Scientist: The target is the doublecortin domain of mouse retinitis pigmentosa 1-like 1 protein: RRLTLVKNGDPRRQQTVVLSHKNTRSLAAFLGKASELLRFPVKQVYTTRGKKVDSLQTLLDGPSVLVCAGNEAFRCLEME

The starting antibody Fv, numbered sequentially along each chain, is: VH: QVQLVQSGAEVKKPGSSVKVSCKASGYTFDDYAIHWVRQAPGQGLEWMGEIFPDFGVIDYNQRFKGRVTITADESTSTAYMELSSLRSEDTAVYYCARMDVDSGILIFIWGQGTLVTVSS VL: DIVMTQTPLSLSVTPGQPASISCRSSQSLDIDPGYPGLHWYLQKPGQSPQLLIYEASNRASGVPDRFSGSGSGTDFTLKISRVEAEDVGVYYCMQGVGIQPTFGQGTKLEIK

Predicted starting complex, target first:
Amino acid sequence: RRLTLVKNGDPRRQQTVVLSHKNTRSLAAFLGKASELLRFPVKQVYTTRGKKVDSLQTLLDGPSVLVCAGNEAFRCLEME
Amino acid sequence: QVQLVQSGAEVKKPGSSVKVSCKASGYTFDDYAIHWVRQAPGQGLEWMGEIFPDFGVIDYNQRFKGRVTITADESTSTAYMELSSLRSEDTAVYYCARMDVDSGILIFIWGQGTLVTVSS
Amino acid sequence: DIVMTQTPLSLSVTPGQPASISCRSSQSLDIDPGYPGLHWYLQKPGQSPQLLIYEASNRASGVPDRFSGSGSGTDFTLKISRVEAEDVGVYYCMQGVGIQPTFGQGTKLEIK
């Protein structure tokens, strides 16, 4: 299943990966992987509507796009 | 503790290929990218590419014009870098490295290096 | 590609004297949220590179207080307040904000 990771406030910085139970063992491990993929320290992930993703199950069952942020506040994606 | 142990030095002829191995231990191999960086004698460091085993993501420095192939064998926790169509300027020490996300992003934990000498 | 330019490329220092190395990038390394993706490495003769400073100004574990980093945007500086014999080697800056990391050319530090 495909998942697109997008940097909060910078939709041009993004990566698409295939998510599986094999490669997603905890939320903390996922944040580390997202940080490597996006080249910045990811501390929080959100849905495109700004709902914080704070469990592994929500991550696995959730949307196909995640907004990845450091310590800053969520910003809605600009899709122009 | 994280260790990256590389295969031994090689001497190769121009036009041939070399495949350097990097065996990882002390962590979950699939959870981290392995990067390859080389250093020609008396020269600086040059990033060659990376593989992220869990996602199958592979990125290459285009300077190598498709001559580099990076692979990983998850069952042996080993990454490989193969450089083909070798030239004398490919003589270098080749390092594998892993990012240390606990200390910062894109800071490396380095292997010991593998000298590849290309001579006719 | 983000080009990293170091100056000077060679530095000869009397022990106990300060040293300063500049690194300039072709693009800002202050990617929002204010993350300076600039790191400094020292490569001692015959060794793999070792981390000195991460994120422009943070000393890595075990690195002496005489090493300090500063800067933001495109201009960064590594300083050694009093050079010691063990500081000999080649210093590299590296950017980790691009998809492809790049390094400065290196600054070789020698003792006079």
């Amino acid at each position: 299943r495909r998942l697109t990771l997008v940097k909060n406030g910078d939709p041009r910085r993004q990566q698409t990966v295939v998510l599986s139970h094999k490669n997603t063992r905890s939320l903390a491990a996922f944040l580390g992987k997202a940080s490597e993929l996006l080249r910045f320290p990811v501390k929080q992930v959100y849905t495109t509507r700004g709902k914080k993703v704070d469990s592994l199950q929500t991550l696995l069952d959730g949307p196909s796009v995640l907004v990845c942020a450091g310590n800053e506040a969520f910003r809605c994606l600009e899709m122009e | 503790q994280v260790q990256l142990v590389q295969s031994g030095a090689e001497v190769k002829k121009p036009g041939s290929s070399v495949k350097v191995s990097c065996k990882a231990s002390g962590y979950t191999f699939d959870d981290y990218a392995i990067h390859w960086v080389r250093q020609a004698p008396g020269q600086g460091l040059e990033w060659m590419g990376e593989i992220f085993p869990d996602f199958g993501v592979i990125d290459y420095n285009q300077r190598f014009k498709g001559r580099v192939t990076i692979t990983a064998d998850e069952s042996t926790s080993t990454a490989y870098m193969e450089l083909s169509s070798l030239r004398s300027e490919d003589t270098a020490v080749y390092y594998c490295a892993r990012m240390d996300v606990d200390s910062g992003i894109l800071i490396f934990i380095w292997g010991q290096g593998t000298l590849v000498t290309v001579s006719s | 590609d983000i080009v990293m330019t170091q100056t000077p490329l060679s530095l000869s220092v009397t022990p106990g004297q300060p040293a300063s190395i500049s690194c300039r990038s072709s693009q800002s390394l202050d990617i929002d949220p204010g993350y300076p993706g600039l790191h400094w490495y020292l490569q001692k003769p015959g060794q793999s590179p070792q981390l000195l400073i991460y994120e422009a100004s943070n000393r890595a574990s075990g690195v002496p207080d005489r090493f300090s980093g500063s800067g933001s945007g495109t201009d960064f500086t590594l300083k050694i307040s009093r050079v010691e014999a063990e500081d000999v080697g080649v210093y590299y800056c590296m950017q980790g904000v691009g998809i492809q990391p790049t390094f400065g050319q290196g600054t070789k530090l020698e003792i006079k």

Colleague: All structures and binding changes here come from a computational model assessing predicted interfaces, and none is measured.

Scientist: With H: and L: marking the antibody's heavy and light chains, and target residues unprefixed, the first mutant is H:D30Y+H:A33Y+L:P33D+L:G96Q. What happens?

Colleague: Originally, H:D30 grazes R25, H:A33 grazes E36, L:P33 rests on E72 and L:G96 just reaches R39. Predicted affinity falls sharply, so the starting design stays. The model cannot place this mutant reliably, and no single substitution can be blamed.

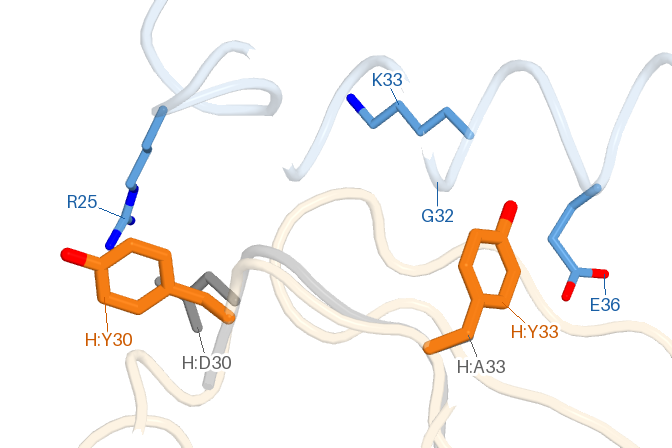
H:A33Y+H:D30Y near R25, G32, K33 and E36, with the old binder overlaid on the new pose, old side chains gray, new ones orange and target residues blue. Here and below, any dashes link polar atoms that lie close in one sampled model; the text counts only contacts that most of the models share.

Scientist: In CDR-L1, L:I31 lies against K7. What does L:I31V do?

Colleague: Predicted affinity holds about level, and isoleucine stays. Valine touches K7 and F40 and makes a backbone hydrogen bond to K7, but lost heavy-chain contacts with N23 and R25 may offset that.

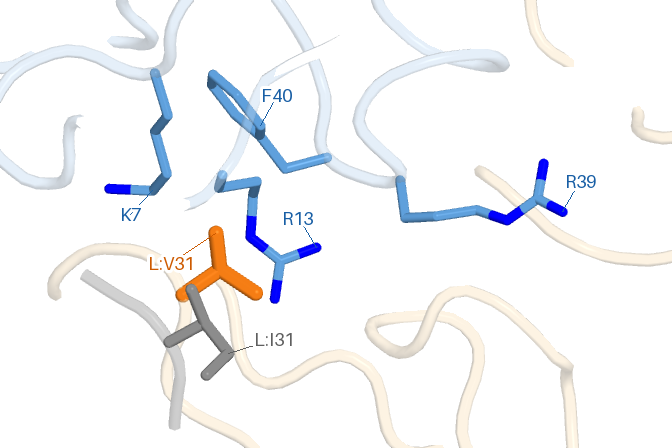
L:I31V with K7, R13, R39 and F40.

Scientist: In the same loop, L:Y35 leans on F40 and P41. How about L:Y35L?

Colleague: It is predicted to be tolerated, without benefit, and is not kept. Leucine has no lasting target contact, which suggests the ring's packing is dispensable in this design.

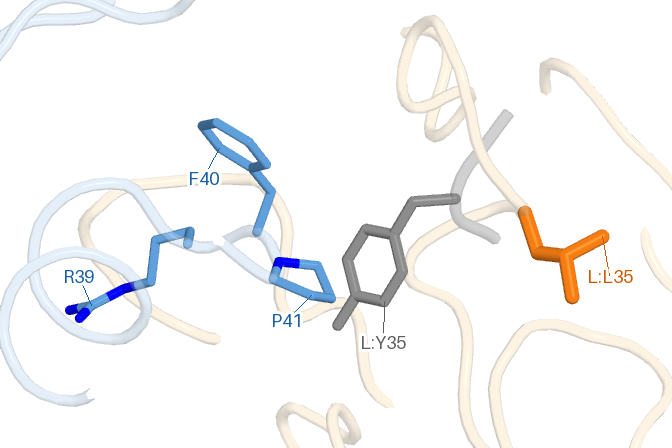
L:Y35L with R39, F40 and P41.

Scientist: And H:Y32H+L:D32N?

Colleague: H:Y32 in CDR-H1 only brushes E36. L:D32 has a backbone hydrogen bond to K7 and a salt bridge with R75, but sits near the negative E72. The pair is expected to enhance affinity and gives the best design so far. Histidine hydrogen-bonds to E36, while asparagine lightly touches F40, G70 and E72. The new bond, relief of charge repulsion, or both may be responsible.

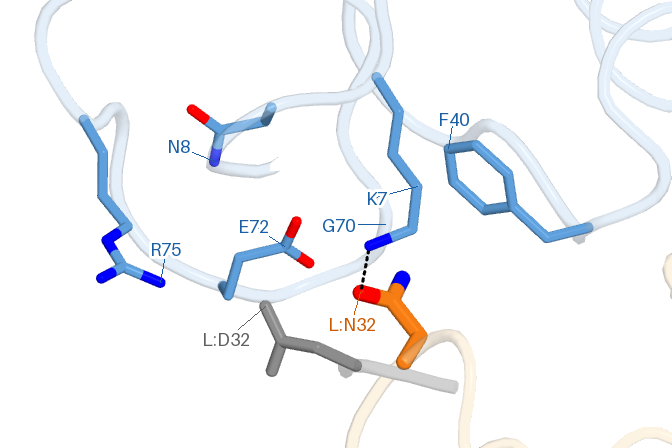
L:D32N with K7, N8, F40, G70, E72 and R75.

Scientist: In that design, H:V101 of CDR-H3 contacts G32 and E36. What about H:V101I?

Colleague: The mutant is about as likely to bind, by the model, so valine remains. Isoleucine makes no stable contact. H:F55 gains contacts with V18, F30 and A34 while H:D31 loses its salt bridge to K33, possibly an even trade.

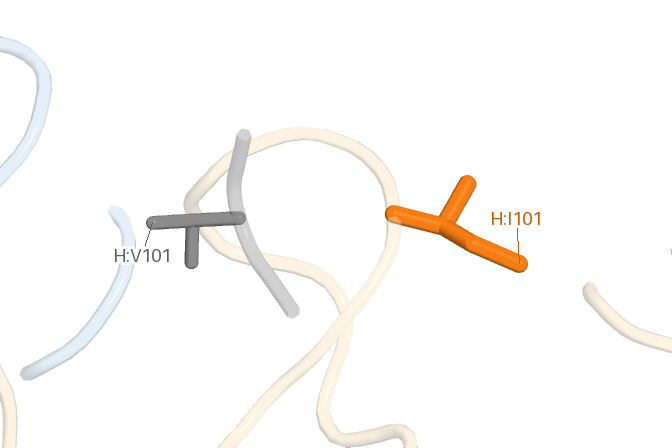
H:V101I, with the old binder overlaid on the new pose and no target residue near enough to draw.

Scientist: What comes of H:A33M+H:G104R+L:G34D+L:I99V?

Colleague: Beforehand, H:A33 and L:I99 make backbone hydrogen bonds to E36 and R39 respectively, H:G104 skims P41 and K43, and L:G34 has no consistent partner. Predicted affinity rises, and all four substitutions carry forward. The pose shifts, both bonds survive, and methionine reaches L37. Arginine only grazes P41, and aspartate lies near the like-charged E72. Hydrophobic packing on L37 is a plausible contributor, but its effect is not isolated.

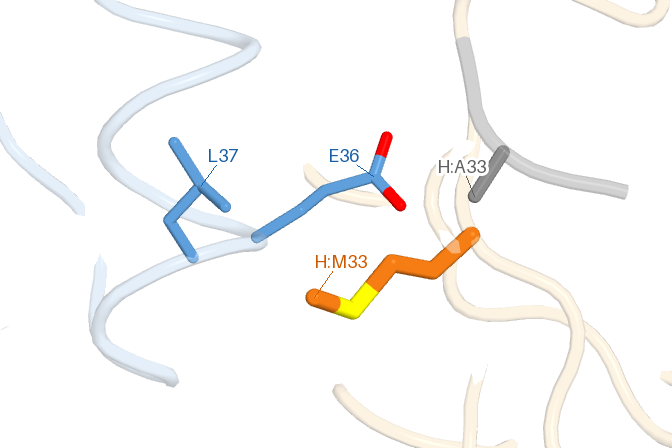
H:A33M with E36 and L37.

Scientist: How does H:F55Y+H:V57H+H:M99D+L:N32K fare?

Colleague: In CDR-H2, H:F55 nestles against V17, N23, K33 and L37, and H:V57 brushes Q15, T16 and V17. H:M99 contacts E36 and R39, and L:N32 hydrogen-bonds to E72. The combination is predicted to be severely damaging and is dropped. No dependable pose emerges. Added polarity near V17 and L37, or an acid beside E36, could be costly, but these are guesses.

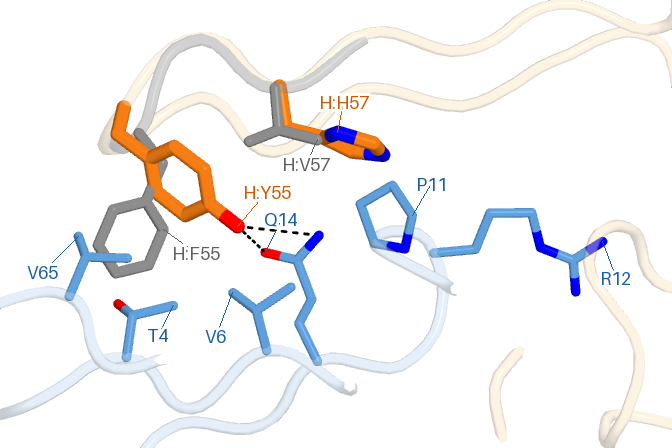
H:F55Y+H:V57H with T4, V6, P11, R12, Q14 and V65, the old binder overlaid on the new pose.

Scientist: What if H:V57, with its light touch on the Q15 to V17 strand, changes alone, as H:V57I?

Colleague: Predicted affinity hardly moves, and valine stays. Isoleucine packs against Q15, but contacts elsewhere come and go, including the loss of L:V99's backbone bond to R39, and these may cancel.

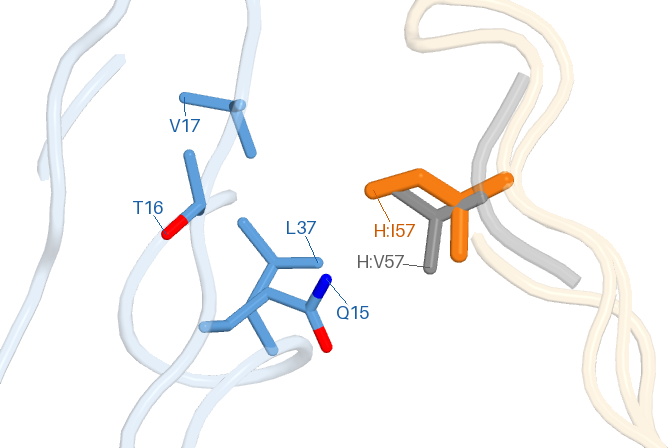
H:V57I with Q15, T16, V17 and L37.

Scientist: L:P33 just reaches R75, and L:P101 in CDR-L3 rests against R39. What does L:P33E+L:P101E do?

Colleague: It is expected to reduce affinity, so both prolines remain. L:E101 forms a salt bridge with R39, while L:E33 finds no steady partner. However, the bonds from L:N32 to E72 and L:V99 to R39 disappear, and H:D100 comes near the like-charged E36. Those costs may outweigh the bridge.

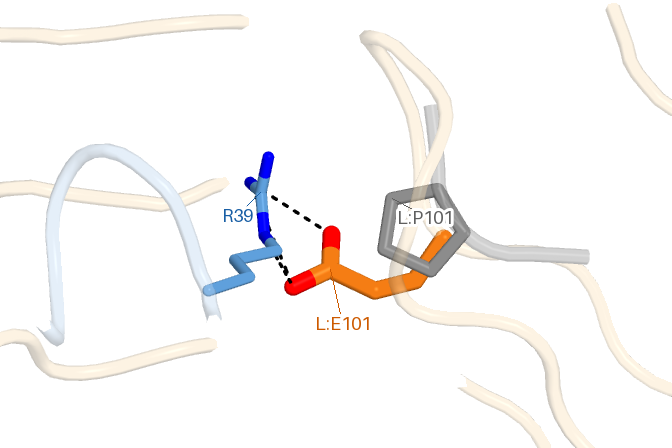
L:P101E with R39.

Scientist: And L:P101W, at that same proline against R39?

Colleague: It is predicted to be slightly helpful, making this the best design so far. Tryptophan also lies against R39, and L:N32 gains a hydrogen bond to R75. A broad aromatic ring often suits arginine's flat, charged end, which could explain the small gain.

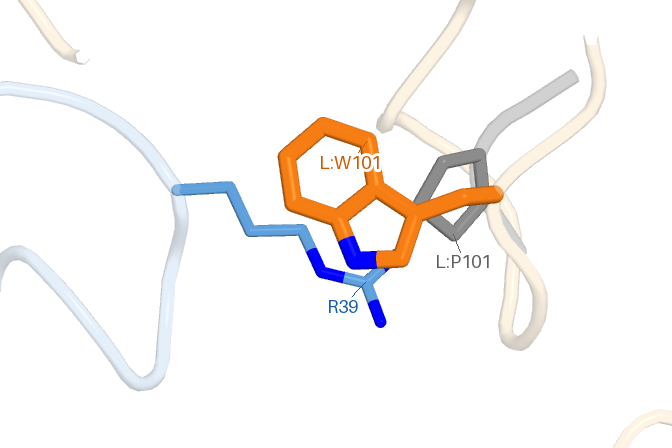
L:P101W with R39.

Scientist: H:F52 in CDR-H2 presses on K33 and L37. What follows from H:F52L?

Colleague: The mutant is less likely to bind, by the model, and is set aside. Leucine keeps L37 but loses K33, and CDR-H1 loses packing on K33 and E36. The ring may help seat these loops against the target's helix.

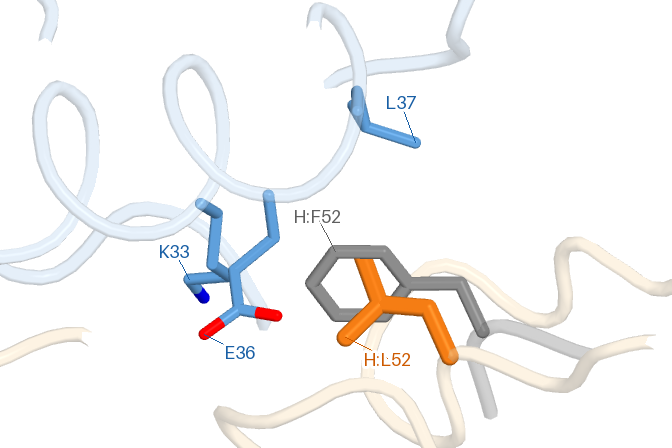
H:F52L with K33, E36 and L37.

Scientist: What about H:M33I+H:V57I+H:M99L+L:W101I?

Colleague: H:M33 contacts E36 and L37, with a backbone bond to E36. H:V57 skims Q15 to V17, H:M99 meets E36, and L:W101 meets R39. Together the substitutions are predicted to be harmless but no improvement, and none is kept. H:I33 and L:I101 preserve their positions' contacts, H:I57 settles against Q15 and V17, and H:L99 only grazes E36 and R39. These sites seem to accept other hydrophobic residues, though gains could mask losses.

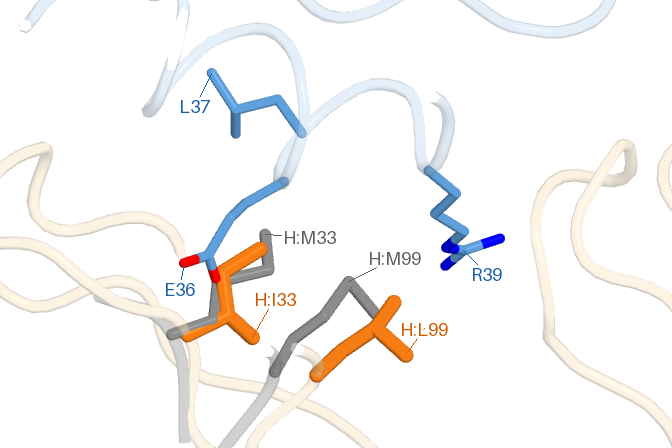
H:M33I+H:M99L with E36, L37 and R39.

Scientist: H:V101 now lies against E36. What does H:V101I do in this background?

Colleague: Predicted affinity rises slightly, and the substitution is kept. Isoleucine again has no persistent target contact, so the contacts do not explain why an earlier neutral change now helps.

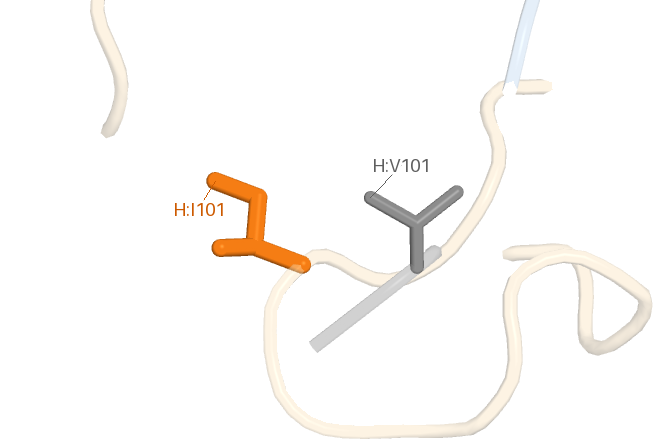
H:V101I, with the previous binder superimposed on the new pose and no target residue within drawing range.

Scientist: With that in place, H:F52 still contacts K33 and L37. How does H:F52L fare here?

Colleague: It is predicted to be very harmful, and phenylalanine stays. This time leucine touches both residues, yet H:D31 loses packing on K33, H:M99 on E36 and H:I105 on S35. Both leucine mutants disturb other contacts along the helix, suggesting that the ring's shape supports the wider fit.

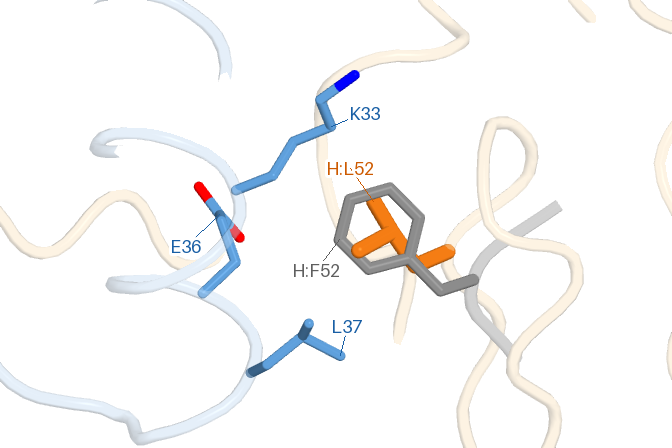
H:F52L beside K33, E36 and L37.

Scientist: L:I31 now rests on D10. What is the effect of L:I31V here?

Colleague: Expected affinity is essentially unchanged, so isoleucine is retained. Valine still reaches D10, and in both backgrounds the extra carbon seems to matter little.

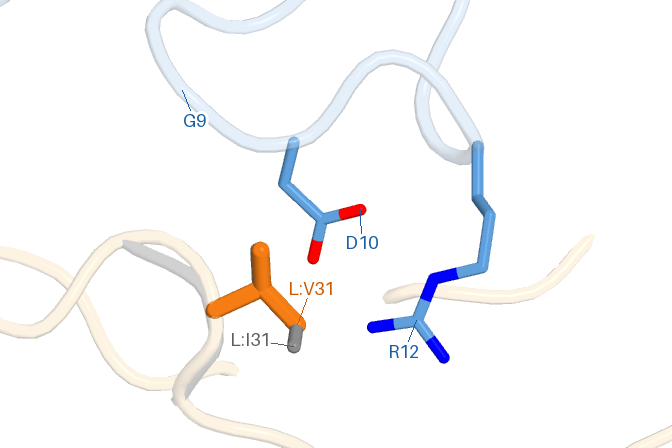
L:I31V with G9, D10 and R12.

Scientist: And H:V57I+L:G96Q?

Colleague: H:V57 lightly touches Q15 to V17 and L37, while L:G96 makes a backbone hydrogen bond to R39. Predicted affinity falls, and the pair is discarded. Isoleucine contacts Q15, but glutamine loses the bond and merely brushes R39. Since H:V57I alone is neutral in an earlier background, suspicion falls on L:G96Q. Glycine may allow a backbone shape or close approach that glutamine hinders.

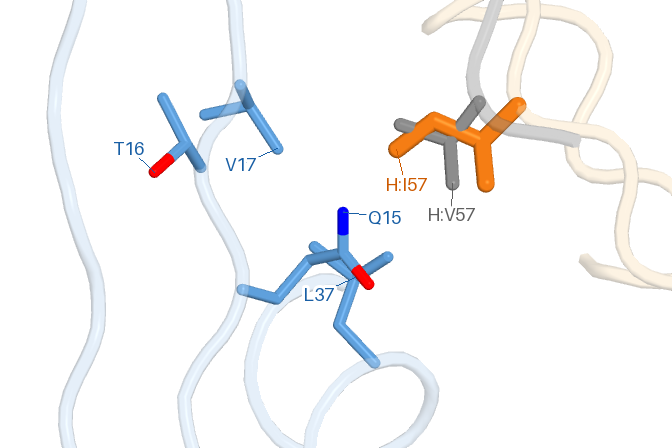
H:V57I beside Q15, T16, V17 and L37.

Scientist: L:N32 touches G9 and hydrogen-bonds to E72 and the backbone of N8. What does L:N32D do?

Colleague: This reversion is expected to reduce affinity, so asparagine stays. Aspartate loses those contacts and puts a negative charge near E72. Its side chain cannot donate hydrogen bonds as the amide does, which supports a role for L:D32N in the earlier paired gain.

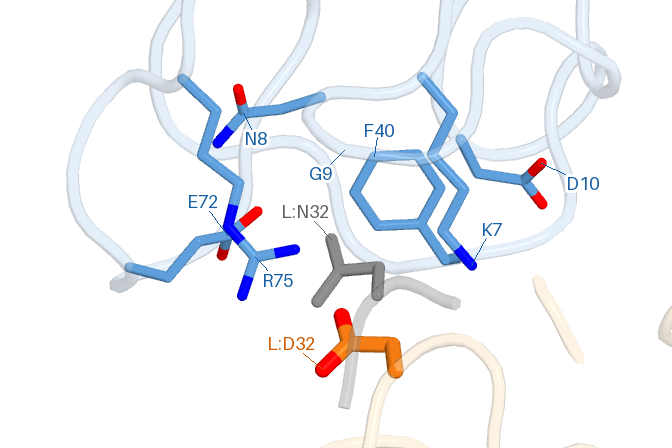
L:N32D with K7, N8, G9, D10, F40, E72 and R75.

Scientist: Which design is best overall?

Colleague: It carries H:Y32H+H:A33M+H:V101I+H:G104R+L:D32N+L:G34D+L:I99V+L:P101W. By the model, it is far more likely to bind than the start, and its interface is confidently predicted. Its sequence is: VH: QVQLVQSGAEVKKPGSSVKVSCKASGYTFDDHMIHWVRQAPGQGLEWMGEIFPDFGVIDYNQRFKGRVTITADESTSTAYMELSSLRSEDTAVYYCARMDIDSRILIFIWGQGTLVTVSS VL: DIVMTQTPLSLSVTPGQPASISCRSSQSLDINPDYPGLHWYLQKPGQSPQLLIYEASNRASGVPDRFSGSGSGTDFTLKISRVEAEDVGVYYCMQGVGVQWTFGQGTKLEIK

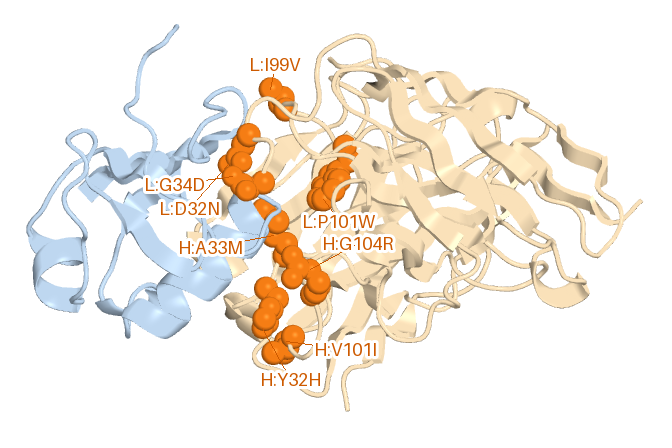
The final complex, with the target pale blue, the binder pale orange and side chains that differ from the start as orange spheres.

Scientist: So what does this target want from a binder?

Colleague: Along the helix bearing K33, E36 and L37, the predictions favor hydrophobic packing bordered by polar partners. H:F52 has the clearest support, joined by H:F55 and a methionine or perhaps isoleucine at H:33. Around them, H:H32 hydrogen-bonds to E36, and H:D31 and H:D54 pair with K33.

At R39, the favored arrangement combines a salt bridge from H:E50 with backbone bonds from L:G96, L:G98 and L:V99, and tryptophan at L:101 adds a little. Near E72, the predictions prefer a neutral amide at L:32.

They argue against leucine at H:52, aspartate at L:32 and probably glutamine at L:96. Glutamates at L:33 and L:101 together also fare poorly despite a new salt bridge, so an added contact needs weighing against those it disturbs.